# Mutations at the interface between a nanobody and SoxY

The target was the sulfur-oxidizing protein SoxY from Alphaproteobacteria.

Target sequence: MSNPRLRRRALLTLLALPWPAAAAGLQEAIRDAVGEGAFTEAGITLALPATAENGGQVPLTVQVESPQTEALHVTAIHIFATRNPTPGVASFRLTPLLARAEVQTRIRLAEHQQVIAIAVMSDGTRRRAVAEARVSTGGCLA

Starting nanobody, numbered sequentially along the chain: QVQLQESGGGLVQPGGSLRLSCAASGTSYKFLLMGWYRQAPGKERELVASIDFDDRTKYAESVEGRFTISRDNVKNTLYLQMNSLKPEDTAMYYCRDELIFSWGQGTQVTVSS

Structure prediction before any mutation:
Amino acid sequence: MSNPRLRRRALLTLLALPWPAAAAGLQEAIRDAVGEGAFTEAGITLALPATAENGGQVPLTVQVESPQTEALHVTAIHIFATRNPTPGVASFRLTPLLARAEVQTRIRLAEHQQVIAIAVMSDGTRRRAVAEARVSTGGCLA
Amino acid sequence: QVQLQESGGGLVQPGGSLRLSCAASGTSYKFLLMGWYRQAPGKERELVASIDFDDRTKYAESVEGRFTISRDNVKNTLYLQMNSLKPEDTAMYYCRDELIFSWGQGTQVTVSS
């Protein structure tokens, strides 16, 4: 029979995170997707409407400055939302065969929040863009 | 690359106050999920304060009521206000971006009579 005091102490340590559960979930999702390491804010753009009427289908575009060669290309683009139930919203794998390092898609946003796009480059560097999105009350109820 | 730089450390007497600042390189950087850590000689770095993207804060028990973490979105700067300082608060203080896992360079705080 396992020691319940040891299990409670281990569980309390895990539950005693320095952040609220939603923030800890976002942090872990980013770590799982791209790991730790150097980031830059240059060479990536994230475009989405400042206010979306339909939070179930918010359009967005991520563009990355890249030659798209074997030596330097985007390998992945990850999209996160700071207040969605699941913070990892979408992930895309790219190859140097693509003419442009760009993703156009629609995402689900539960409420007004920040959207984070992270591009992983073939040289291991990462680029981050952040944009705010507001969702009208109609979008939240969809 | 994103680089974080702390400032505002120094020598202060017990009971004194200091305000630490953390600034980021880059024109588009945003402070979303941040922590202040400290490391005394021979000890592990420990988290002393945190702030999330909704301005909710948490504090280590040893500093609660004395330290206040805050963010100025206009100046794009993170702060740690430290009041009622004690000799045991002597440490190197670091800010950290918890979403890109980037550390600042550190600023020394020394509380001594």

Binding was never measured; all structures and outcomes here are computed predictions.

## CDR1 and CDR2 contacts

The first trial was Lys30→Arg in the binder's CDR1, where the lysine lay against SoxY Val130 and made a backbone hydrogen bond to SoxY Arg128. The variant was predicted to bind more weakly than the starting design and was dropped. Arginine kept the Val130 contact but lost the hydrogen bond. With the charge unchanged, its broader tip may have been the poorer fit.

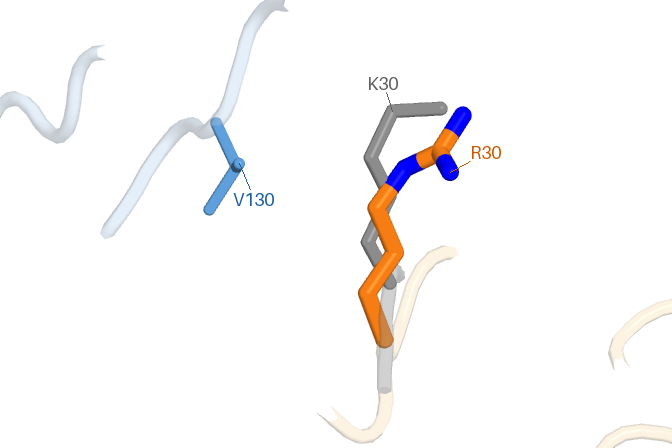
Lys30→Arg beside SoxY Val130, with the old side chain gray, the new one orange and target residues blue. Throughout, dashed lines are the polar contacts of just the one model drawn; some don't hold up in repeat predictions, and the text doesn't count them.

Phe53→Ile altered a CDR2 ring that rested on SoxY Ala23, Leu26 and Thr82. In the prediction, this appeared to compromise binding, and the starting design stayed. The variant could not be placed reliably on the target, so its contacts were unknown. A short, branched side chain may not have covered the surface that the ring did.

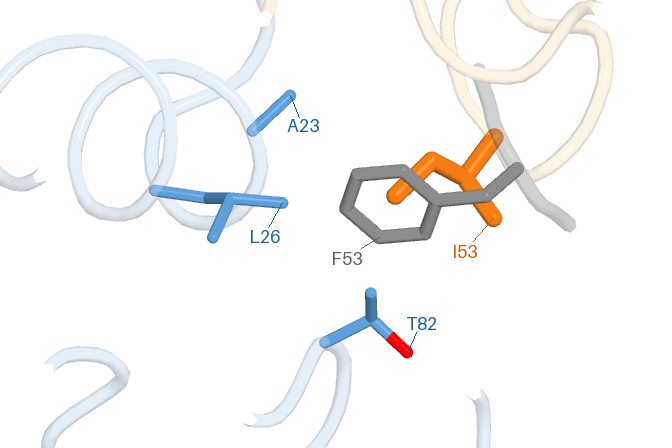
Phe53→Ile with SoxY Ala23, Leu26 and Thr82.

Lys58→Tyr replaced a CDR2 lysine that touched SoxY Pro18 and hydrogen-bonded to the backbone of SoxY Leu17 and Trp19. Carrying it, the binder was expected to attach more firmly, and this became the working design. Tyrosine kept only the Pro18 contact, and binder Arg56 slipped off SoxY Pro20. Aromatic rings pack well against proline, which may have outweighed the lost hydrogen bonds.

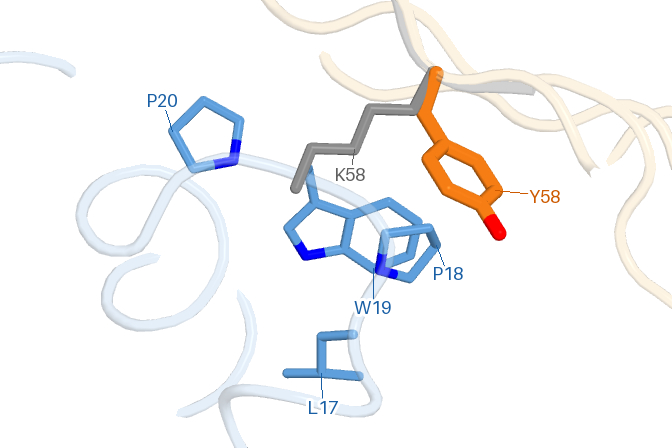
Lys58→Tyr with SoxY Leu17, Pro18, Trp19 and Pro20.

Lys30→Arg/Leu32→Ile changed two CDR1 residues that both touched SoxY Val130, with the leucine also reaching SoxY Ile116. Predicted binding worsened, and the pair was discarded. Both new residues kept those contacts, while Arg30 added a backbone hydrogen bond to SoxY Arg128 and Ile32 reached SoxY Gln114. The contacts did not explain the decline, although Arg30 had now appeared in two losing variants, with and without that bond.

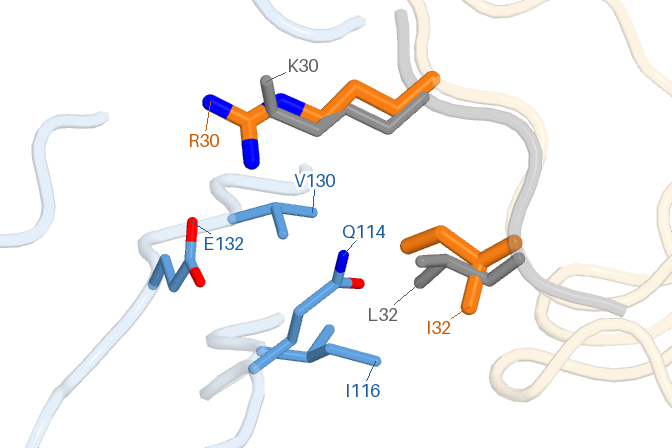
Lys30→Arg/Leu32→Ile with SoxY Gln114, Ile116, Val130 and Glu132.

## The SoxY helix and neighboring strands

Leu99→Ile changed a CDR3 residue that sat against Leu26, Gln27 and Ile30 of a SoxY helix. Relative to the working design, it made the modelled interaction weaker and was not kept. Isoleucine reached only Ile30. Elsewhere, binder Leu33 and Arg56 gained contacts, but Tyr29 lost a hydrogen bond to SoxY Glu41, and Leu47 and Ser50 let go of SoxY Pro18. Branching nearer the backbone apparently did not suit this pose.

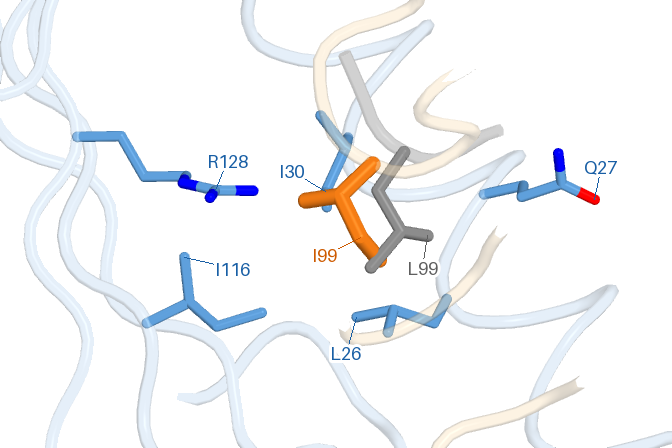
Leu99→Ile with SoxY Leu26, Gln27, Ile30, Ile116 and Arg128.

The next trial combined Leu32→Ile/Gly35→His/Arg56→Pro. Leu32 lay on SoxY Ile116 and Val130, binder Gly35 had no lasting target contact, and Arg56 only grazed SoxY Pro20. The combination rendered the binder stickier in the prediction, and all three mutations entered the working design.

The binder settled into a shifted pose, with Ile32 on SoxY Gln114 and Val130 and neither His35 nor Pro56 in steady contact. Binder Phe31 gained a backbone hydrogen bond to Gln114 and Asp52 a salt bridge to SoxY Arg83, while some contacts with SoxY Pro18 and Trp19 lapsed. The new seating may have produced the gain, but no single mutation could be credited.

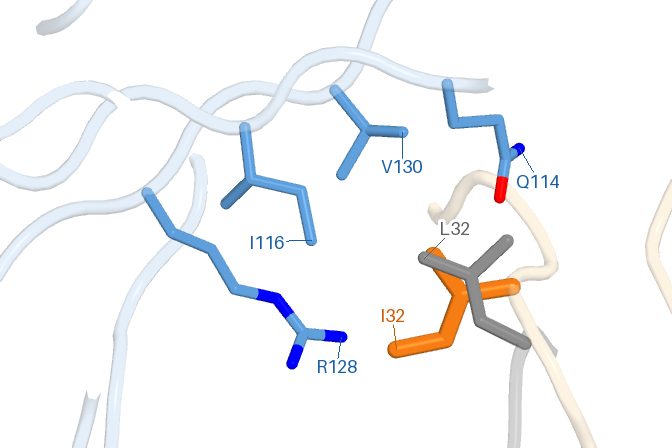
Leu32→Ile with SoxY Gln114, Ile116, Arg128 and Val130.

Tyr29→Gly/Ser50→Gly/Asp52→Gly removed three binder side chains. Tyr29 brushed SoxY Glu41 and Arg128, Ser50 lay against SoxY Trp19, and Asp52 paired with SoxY Arg83. The variant was predicted to bind far more weakly than the working design and was set aside. No dependable pose emerged. Lost contacts and the added backbone flexibility of glycine could both have contributed.

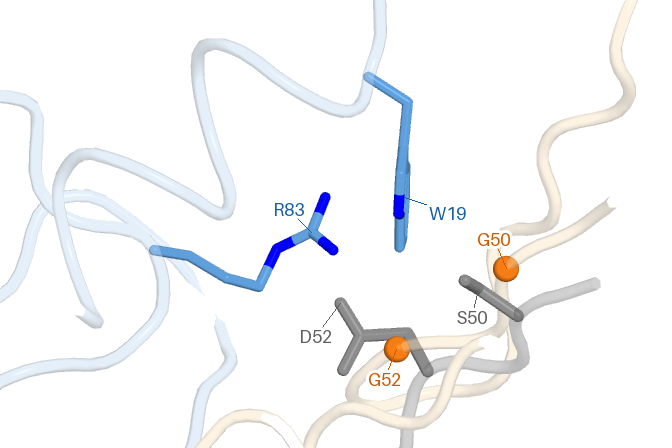
Ser50→Gly/Asp52→Gly with SoxY Trp19 and Arg83.

Leu99→Ile was then tried in the current working design, where the leucine touched SoxY Ile30 and Ile116. Here it appeared to boost predicted binding and was adopted. Isoleucine kept both contacts and added SoxY Leu26, Phe39 and Arg128, occupying a largely hydrophobic site between helix and strands. The earlier shift in pose had probably changed which shape fitted, so the same mutation gave opposite results in two backgrounds.

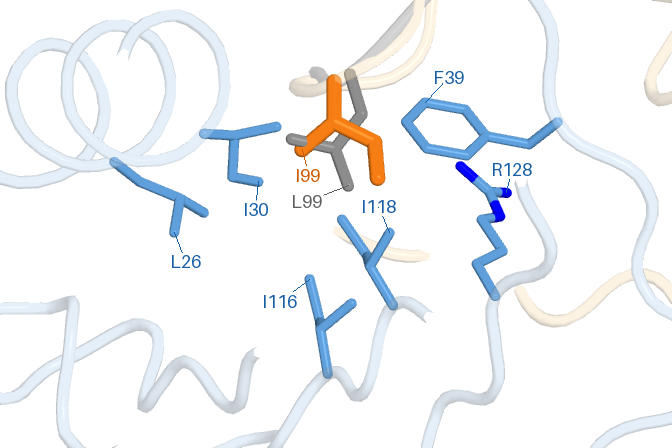
Leu99→Ile with SoxY Leu26, Ile30, Phe39, Ile116, Ile118 and Arg128.

## Aromatic and aliphatic packing across the three loops

Asp54→His/Ile99→Leu/Phe101→His changed that isoleucine, a CDR2 aspartate paired with SoxY Arg83, and a CDR3 ring lying on SoxY Gln27, Arg31 and Glu36. With these mutations, the binder was expected to attach far less firmly, and none was retained. His54 made no steady contact, Leu99 held only SoxY Ile30 and Phe39, and His101 only Gln27. The pose moved, breaking the backbone hydrogen bond between binder Val2 and Phe39. Losing a charge pair and packing together probably accounted for the size of the drop.

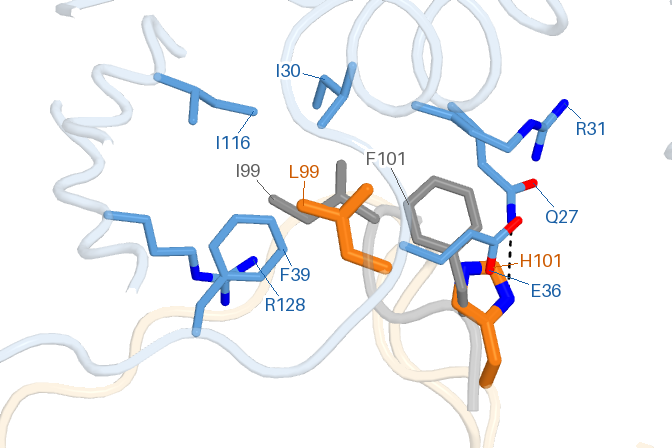
Ile99→Leu/Phe101→His with SoxY Gln27, Ile30, Arg31, Glu36, Phe39, Ile116 and Arg128.

In Ser50→Gly/Tyr58→Phe/Phe101→Trp, the original serine skimmed SoxY Trp19, the tyrosine lay on SoxY Trp19 and Pro20, and the phenylalanine contacted SoxY Gln27, Arg31 and Glu36. Computed binding worsened sharply, so the working design stood. Neither Gly50 nor Phe58 held the target, Trp101 lost Gln27, and the pose shifted, again breaking the Val2 hydrogen bond. Release of the Trp19 loop was a plausible cause, but the roles of the missing hydroxyls and the larger ring could not be separated.

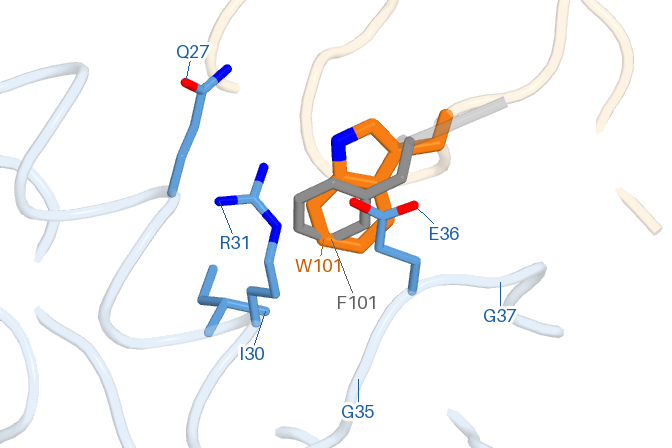
Phe101→Trp with SoxY Gln27, Ile30, Arg31, Gly35, Glu36 and Gly37.

Ile32→Tyr replaced the CDR1 residue resting on SoxY Gln114 and Val130. It made the predicted interaction much weaker than that of the working design and was rejected. Tyrosine kept Gln114 but left Val130 for SoxY Leu26 and Thr82, while binder Ile99 lost Leu26 and SoxY Phe39. The bulky ring seemed to disturb the packing of CDR3.

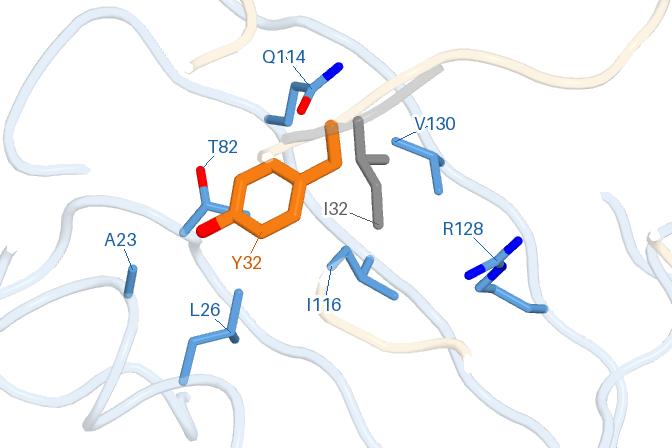
Ile32→Tyr with SoxY Ala23, Leu26, Thr82, Gln114, Ile116, Arg128 and Val130.

## Polar and charged positions

Ser28→Arg/Ile100→Gln changed two lightly engaged binder residues, the serine just reaching SoxY Glu41 and the isoleucine SoxY Arg128. The pair made the binder stickier in the model and was carried into the working design. Arg28 lay against Glu41 and SoxY Ala42, and Gln100 made a backbone hydrogen bond to SoxY Gln27, although binder Glu98 stopped packing on that residue. A long, positive side chain plausibly suited the glutamate, even without a salt bridge, and glutamine may have suited a position with little hydrophobic contact. Either mutation, or both, could have been responsible.

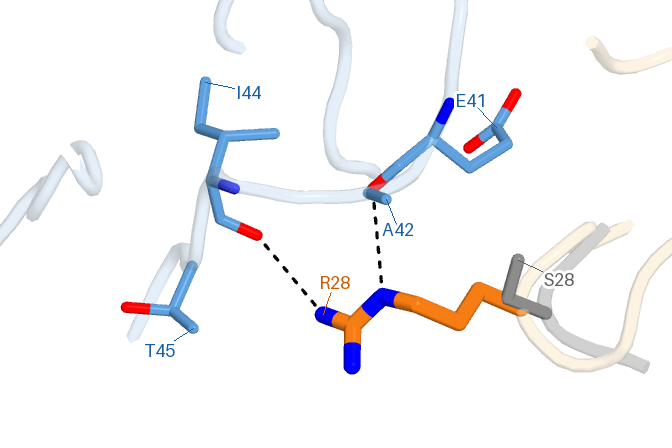
Ser28→Arg with SoxY Glu41, Ala42, Ile44 and Thr45.

Arg96→Asp reversed the charge of a CDR3 residue that had only glancing contact with SoxY Gln27. Weaker binding than the working design was predicted, and arginine stayed. Aspartate made no steady contact, binder Arg28 lost SoxY Ala42, and the hydrogen bond from Gln100 disappeared. A further negative charge beside binder Asp97 and Glu98 may have unsettled the loop.

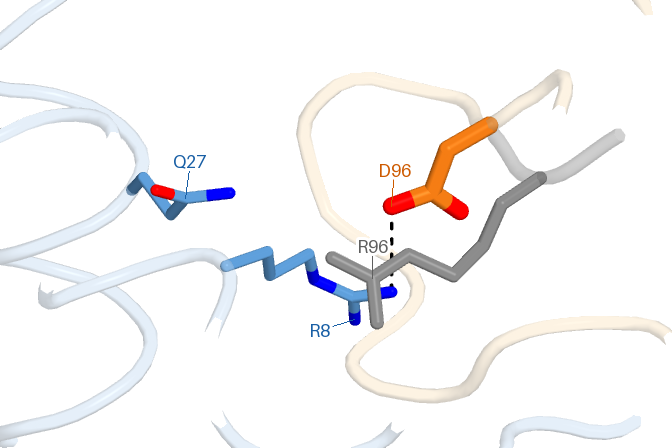
Arg96→Asp with SoxY Arg8 and Gln27.

Asp54→Glu lengthened the CDR2 side chain that formed a salt bridge with SoxY Arg83. It appeared to impair computed binding and was not kept. Glutamate found no stable partner, and binder Leu33 and Leu47 lost SoxY Pro20 and Trp19, respectively. The bridge probably depended on side-chain length as well as charge.

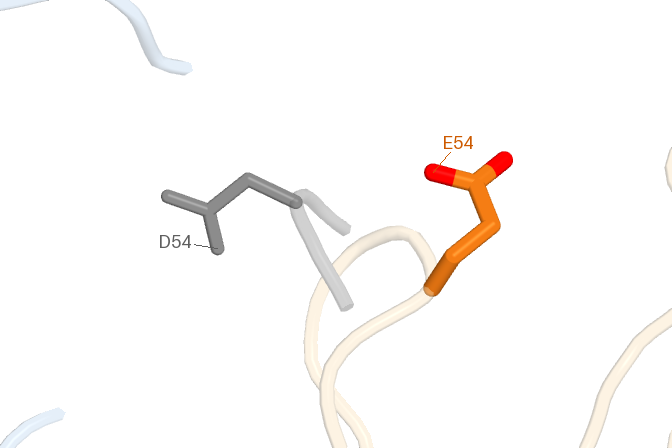
Asp54→Glu, with the old binder laid onto the new pose and no target residue near enough to be drawn.

Asp54→Phe/Tyr58→His replaced the same aspartate and the tyrosine spanning SoxY Pro18, Trp19 and Pro20. The binder carrying both was expected to attach less firmly, leaving the working design unchanged. Phe54 lay on SoxY His112, Gln113, Glu132 and Arg134, and new salt bridges joined binder Lys30 to Glu132 and binder Asp55 to SoxY Arg83. However, binder Phe53 lost Arg83 and His112, and His58 kept only Trp19. The new contacts apparently did not compensate for those lost.

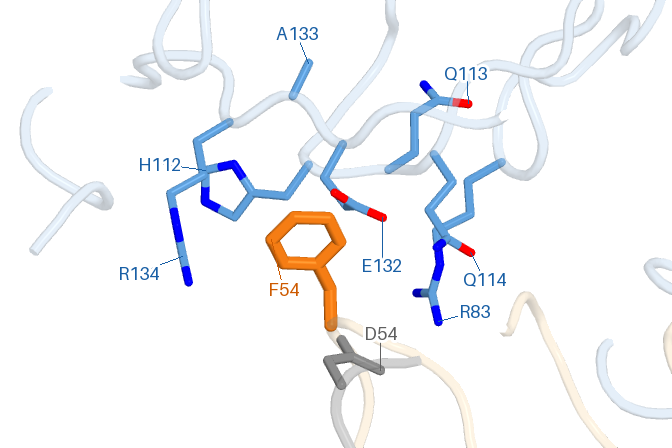
Asp54→Phe with SoxY Arg83, His112, Gln113, Gln114, Glu132, Ala133 and Arg134.

## The resulting interface

The best design carried Ser28→Arg/Leu32→Ile/Gly35→His/Arg56→Pro/Lys58→Tyr/Leu99→Ile/Ile100→Gln. It was predicted to bind far better than the starting design, with a confidently modelled interface.

Final sequence: QVQLQESGGGLVQPGGSLRLSCAASGTRYKFILMHWYRQAPGKERELVASIDFDDPTYYAESVEGRFTISRDNVKNTLYLQMNSLKPEDTAMYYCRDEIQFSWGQGTQVTVSS

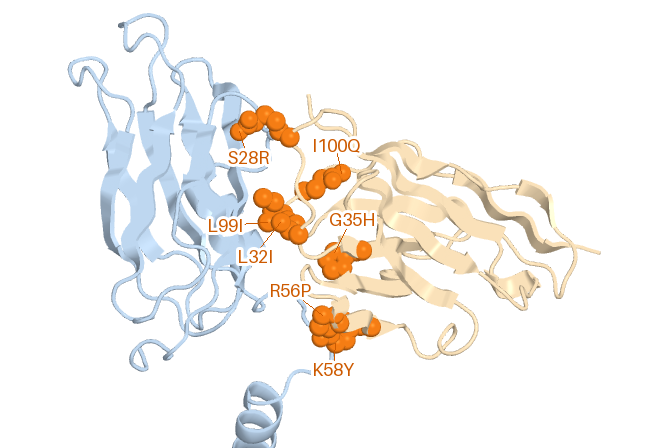
The final complex, with SoxY pale blue, the binder pale orange and the side chains that differ from the start as orange spheres.

Against SoxY, the predictions favored compact hydrophobic side chains at the center of the interface. Binder Ile99 filled the site around target Leu26, Ile30, Phe39 and Ile116, though it beat leucine only after the pose shifted, and binder Ile32 lay on target Gln114 and Val130. Aromatic rings surrounded these: Tyr58 on the target's Pro18–Pro20 loop, Phe101 on its helix, and Phe53, in the final pose, on its Arg83 and His112–Gln114.

Acidic binder residues met the target's arginines, with Asp52 and Asp54 at Arg83 and Asp97 at Arg128. Binder Arg28, beside target Glu41, and Gln100, beside target Gln27, were favored as a pair.

The predictions argued against tyrosine at binder position 32, arginine at 30, isoleucine at 53, aspartate at 96 and even the conservative glutamate at 54. Variants that introduced glycine in CDR2 or replaced Phe101 fared especially poorly, although those mutations were only tried in combination with others.